Scientist: The target is a thioredoxin domain-containing protein from Chloroflexota.

Target sequence: MIGLARIRRAAVALLAASLIAACSGPSTSSDTLLGRTMSIGQAHPLSDPAATITSWSEVATGNQRILLNFWASWCIPCRDEIPLLFDYSSSFAPGATVLGVLYKDAAGPAAATATELGATWTTLIDADGAIAAQVPVNAAPLTLLLDANGVVLDYRVGPFTSVAEIAEFADGP

Starting minibinder: EDDDDIAALRRAYRDGDYYYYVKLDGDYDLDDESYSEAEFYVYKGKLYAALYDDDDDTMRAIEITPDELEDLLRRR

Predicted complex (target, then binder):
């Protein structure tokens, strides 16, 4: 009976060493994005660059989820989806707050595009890239679904094609 | 990794995918101008390059042909 207990202890130690080595590998996949808590940092609205926003609750209506939309004035798919995001955000009872983040764009062209296409929601300049650096922003447009605390619930690469698709995404997990 | 992304971009264009996007590091030359960053995508059956414009400190997107894509990829 004593010999069986010693064998089990030795086997457990070997398995523990193997698990430590397996945990050292880096992950660069979408797994690092889902469930991450996004930090807003000290963010500046495009429409009022002198203002500072330091929490997601400052921009979310109530405890709504946030559609964090990375866009640029030069981005043709972004420009095509902005009117759909406007229709969603102005619907009777949208389930989420739309919030923009500029992606590799100048404030002047971005402000002109927002006026032209009806992007009336807050857009963050992200001049130091601190928001973008938290995600693998390898696409424009990119939309994150955040909870009211900034936790990533889902994401979408590429443009939405209808208001119904936006609503379905916002209401997901 | 770049080779896998490039192959997927070519397939997305050939297959008429609605949207597919890649970022490729490197320097790019087009029409005797140099660009320090490029992002490529398929959208609505068209092929685009988003090129960093040093003068404006922003990207600009242009529609490109498959031959222009291959020229850009060869010269980086």

Colleague: All structures and binding effects here are computed and would need experiments to confirm them.

Scientist: Does Y19D do anything to binding at all?

Colleague: Yes, it greatly weakens predicted binding. The binder's Tyr19, on strand 1, lies against the target's Pro77, Pro141, Val157, Gly158 and Pro159 and hydrogen-bonds to the backbone of its Ala140. Aspartate keeps no lasting contact, and the pose shifts. A short, charged side chain probably suits this nonpolar patch poorly.

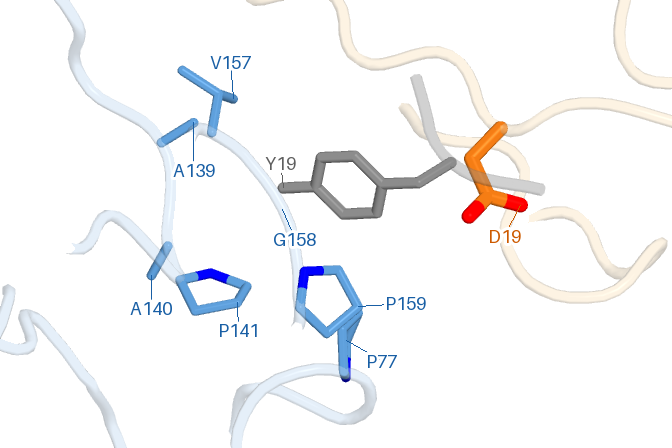
Y19D near target Pro77, Pro141 and Pro159, with the old side chain gray, the new one orange and target residues blue. Only one of the repeated predictions is pictured each time, with dashes for its possible hydrogen bonds; only those that persist from model to model count as bonds in the text.

Scientist: Is A50V+A61I bad news for binding?

Colleague: Yes, predicted binding suffers. Both alanines, on strands 5 and 6, touch the target's Trp74, as do their replacements. But the binder moves, and its Thr58 loses hydrogen bonds to target Lys104 and Asp105. The branched side chains may fit awkwardly, though neither can be blamed alone.

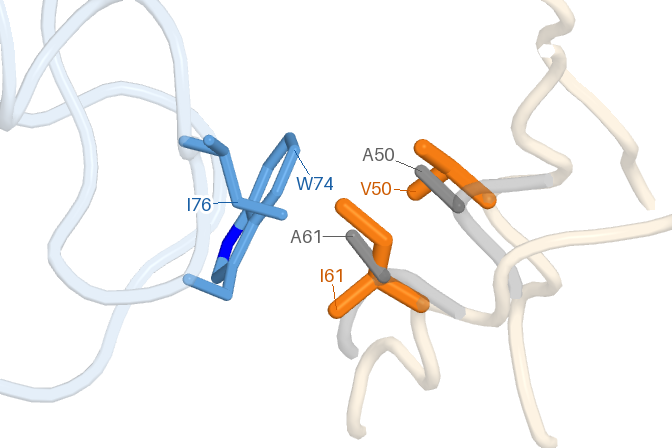
A50V+A61I beside target Trp74 and Ile76.

Scientist: Claim: K23R+A50L binds better than the current lead. Agree or disagree?

Colleague: Disagree; it is predicted to bind far worse. Lys23, on binder strand 1, sits near the like-charged target Lys104, while arginine only grazes target Asn138. Leu50 still meets the target's Trp74, but the pose shifts and the same Thr58 hydrogen bonds disappear. Which substitution does the damage is unclear.

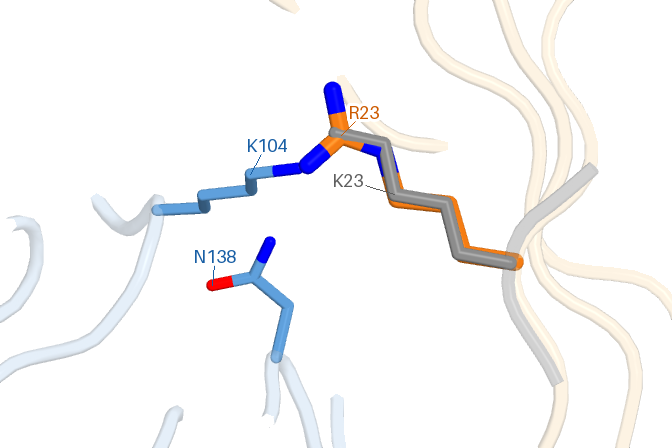
K23R with target Lys104 and Asn138.

Scientist: Could you help me understand how K44F affects recognition of the target?

Colleague: Predicted recognition suffers. The binder's loop residue Lys44 forms a salt bridge with target Asp80, whereas phenylalanine finds no stable partner. Binder Tyr18 gains contact with target Pro159, but that apparently cannot replace the charge pair.

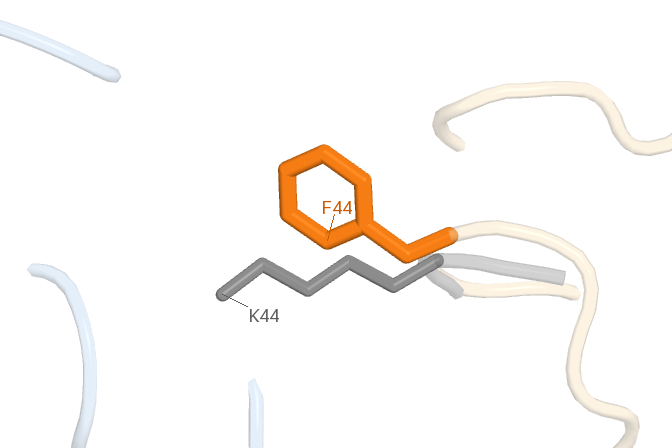
K44F, with no target residue near enough to draw.

Scientist: What does T58I do to affinity?

Colleague: It sharply lowers predicted affinity. Thr58, on binder strand 6, hydrogen-bonds to target Asp105 and the Lys104 backbone. Isoleucine has no hydroxyl and leans on target Trp74 instead. In the shifted pose, binder Tyr52 reaches that tryptophan and Lys104, but Tyr19 leaves target Pro141. Both the lost polarity and the rearrangement may contribute.

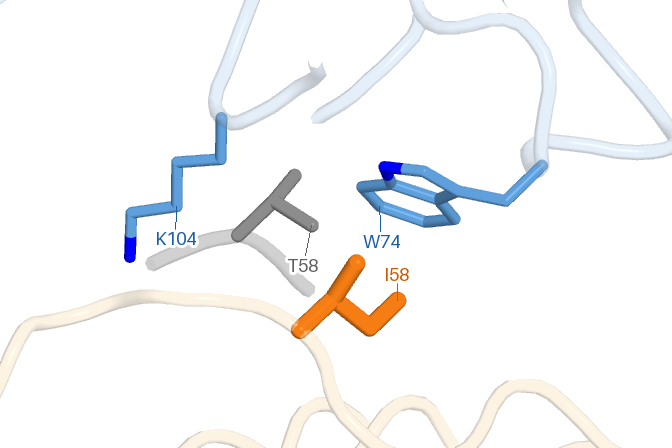
T58I with target Trp74 and Lys104.

Scientist: Does A50H change binding at all?

Colleague: Not really, it's predicted to be neutral, so we keep the starting design. Histidine retains alanine's contact with target Trp74 and adds Lys104, perhaps offsetting the Thr58 hydrogen bonds lost as the binder moves. So size at position 50 alone doesn't explain the earlier paired losses.

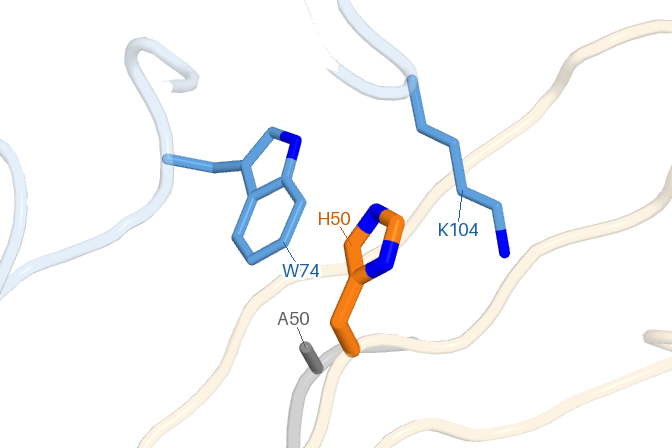
A50H beside target Trp74 and Lys104.

Scientist: Is M59I bad news?

Colleague: No, it's neutral in the prediction and isn't kept. Like methionine, isoleucine at this strand 6 position rests against target Trp74 and Lys104. The pose changes, costing Thr58 its hydrogen bonds while binder Tyr21 gains one to the target's Asn138 backbone. Another sizeable hydrophobic residue seems adequate here.

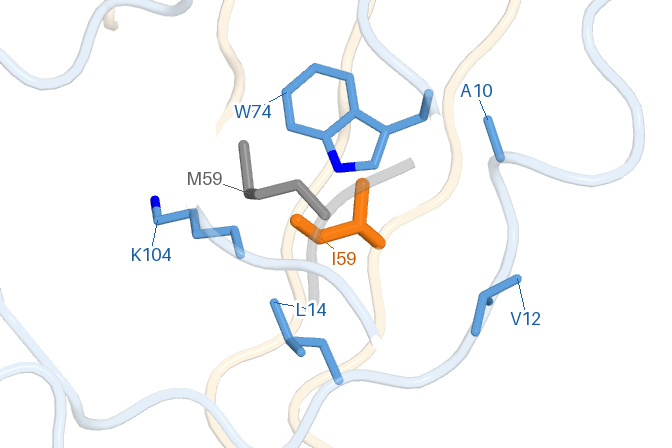
M59I with target residues including Trp74 and Lys104.

Scientist: Claim: the D27N variant is a better binder than the current lead. Agree?

Colleague: Agree, it's predicted to bind better and becomes the current lead. The substitution removes a negative charge from a binder loop, and the pose shifts. Neither residue holds a contact with the target, so contacts don't explain the gain.

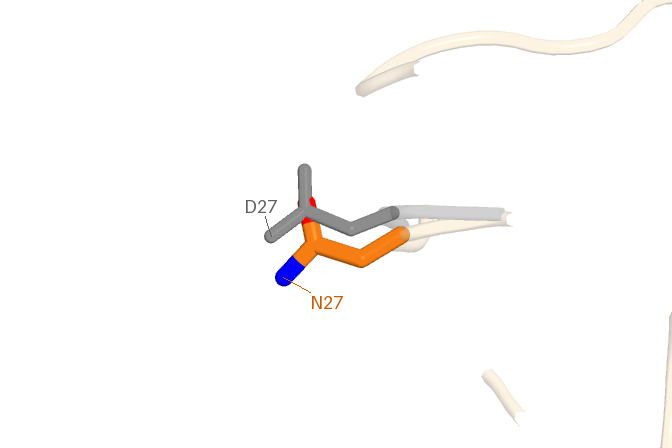
D27N, with no target residue near enough to draw.

Scientist: I wonder how Y19F+A61N affects recognition.

Colleague: Predicted recognition improves, and both substitutions join D27N in the current lead. Phe19 loses tyrosine's hydrogen bond but covers the same proline-rich patch. Asn61 keeps alanine's contact with target Trp74 and adds a hydrogen bond to its backbone. The binder resettles, and its Thr58 and Met59 lose hydrogen bonds to the target's Lys104 backbone. The new bond may help, but the two substitutions share the credit.

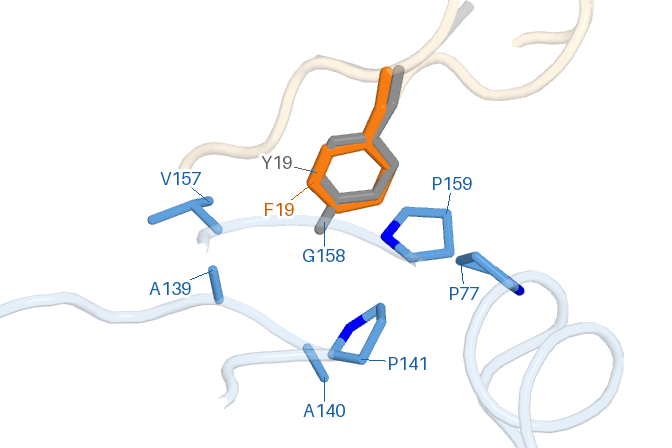
Y19F among target Pro77, Ala140, Pro141 and Pro159.

Scientist: What does E39P+Y43F do to affinity?

Colleague: It lowers predicted affinity a great deal. Both sit on binder strand 4. Glu39 hydrogen-bonds to target Tyr103 and forms a salt bridge with Lys104; proline does neither and may distort the strand. Phe43 keeps tyrosine's packing against target Ile76, Pro77, Asp80 and Pro159 but loses the hydrogen bond to Asp80. The pose shifts too, and the effects can't be separated.

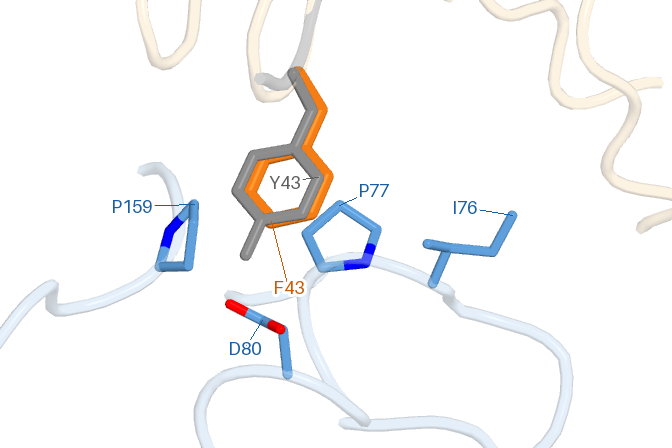
Y43F with target Ile76, Pro77, Asp80 and Pro159.

Scientist: Does M59A do anything to binding?

Colleague: Yes, predicted binding becomes much weaker. Alanine still touches target Trp74 but loses methionine's contact with Lys104. The binder shifts, and its Phe19, Tyr21 and Thr58 each give up an interaction. Since isoleucine was tolerated earlier, this position probably needs enough bulk to span both target residues.

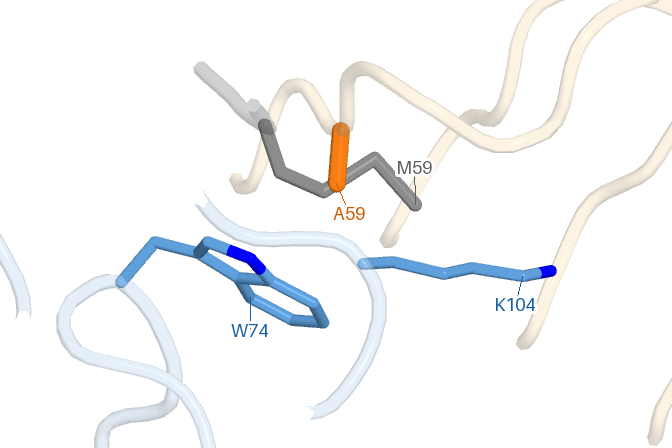
M59A beside target Trp74 and Lys104.

Scientist: Is N61D bad news for binding?

Colleague: Yes, predicted binding suffers badly. Aspartate still touches target Trp74, but trades the hydrogen bond to its backbone for contact and a backbone hydrogen bond with Ile76. Binder Thr58 even regains its bond to target Lys104. The contacts hardly explain such a drop; a charge against this hydrophobic surface may be costly.

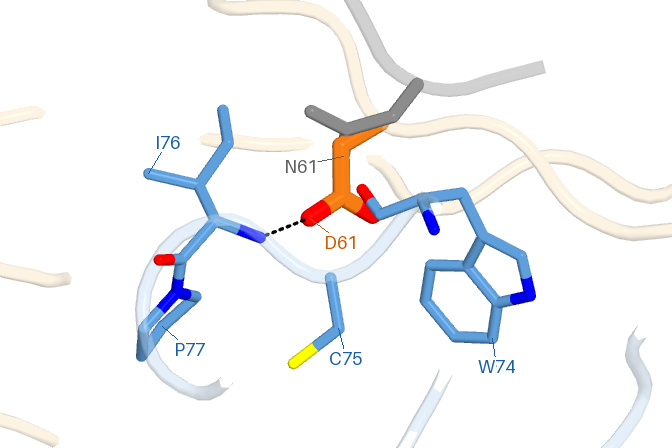
N61D with target Trp74, Cys75, Ile76 and Pro77.

Scientist: Claim: F19V+Y43F outperforms the current lead. Agree or disagree?

Colleague: Disagree; it's predicted to bind far worse. Of the target patch that Phe19 covers, valine reaches only Pro159. Phe43 again lacks the hydrogen bond to target Asp80, and binder Tyr18 leaves target Thr161. Lost coverage is a plausible cause, but either substitution could contribute.

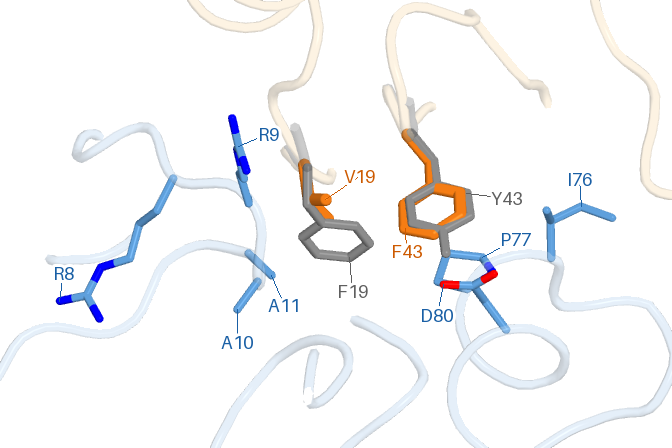
F19V+Y43F with target residues including Ile76, Pro77 and Asp80.

Scientist: Help me understand what F19M does to recognition.

Colleague: Predicted recognition suffers greatly. Methionine keeps the target's Pro77 and Pro159 but loses Pro141, Val157 and Gly158. This single substitution suggests that being hydrophobic isn't enough: a broad aromatic face seems to suit the prolines better than a flexible chain.

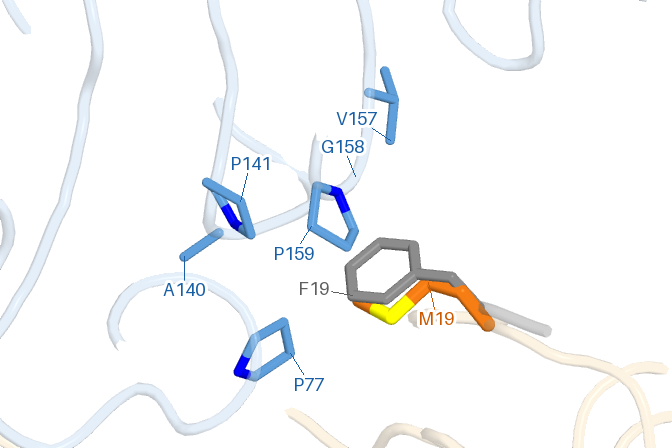
F19M among target Pro77, Pro141, Val157, Gly158 and Pro159.

Scientist: What does D57G do to affinity?

Colleague: Nothing meaningful; predicted affinity holds steady, and the current lead stays. On binder strand 6, aspartate and glycine alike only brush target Lys104, Asp105 and Ala106, so the side chain probably contributes little.

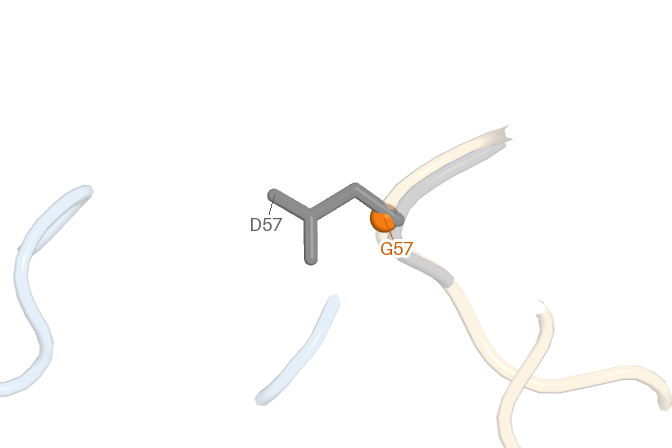
D57G, with no target residue near enough to draw.

Scientist: Does T58S+M59A change binding at all?

Colleague: Yes, it strongly weakens predicted binding. Serine keeps threonine's hydrogen bond to target Asp105 but not its packing, and Ala59 again misses target Lys104. In the shifted pose, binder Asp57 gains backbone hydrogen bonds to target Asp105 and Ala106, apparently without compensating. M59A alone is already very damaging, so serine's own effect is uncertain.

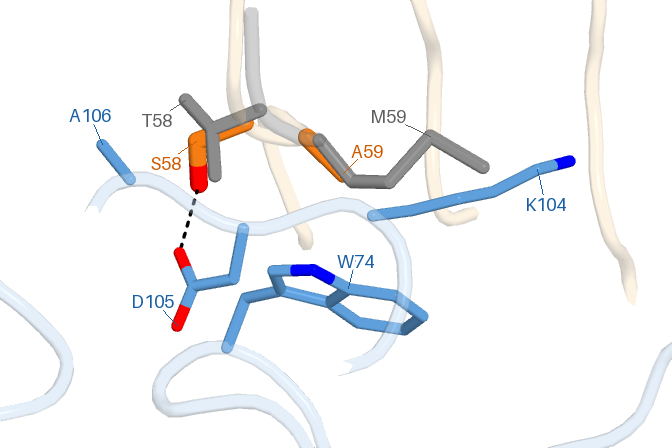
T58S+M59A with target Trp74, Lys104, Asp105 and Ala106.

Scientist: Which design comes out best overall?

Colleague: The one carrying Y19F+D27N+A61N. It is predicted to bind far better than the start, with a confidently modelled interface.

Final sequence: EDDDDIAALRRAYRDGDYFYYVKLDGNYDLDDESYSEAEFYVYKGKLYAALYDDDDDTMRNIEITPDELEDLLRRR

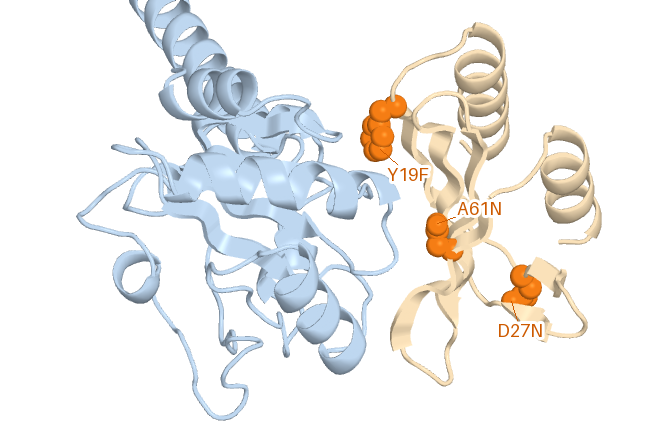
The final complex, with the target pale blue, the binder pale orange and side chains that differ from the start as orange spheres.

Scientist: So what does this target want from a binder?

Colleague: The predictions favor an aromatic ring at binder position 19, spread over the target patch around Pro77, Pro141 and Pro159. Against target Trp74 and Lys104, they favor a substantial hydrophobic residue at 59, such as methionine or isoleucine. At 61, neutral asparagine can hydrogen-bond to the target's Trp74 backbone, and asparagine is also preferred to aspartate at 27, for unclear reasons.

Around these, the favored design keeps polar partners: binder Lys44 and Tyr43 for target Asp80, binder Glu39 for target Tyr103 and Lys104, and binder Thr58 for target Asp105. The evidence for Glu39 and Tyr43 comes only from paired substitutions. The predictions argue against aspartate at 19 or 61, a nonaromatic residue at 19, alanine at 59, and hydrophobic replacements for Lys44 or Thr58.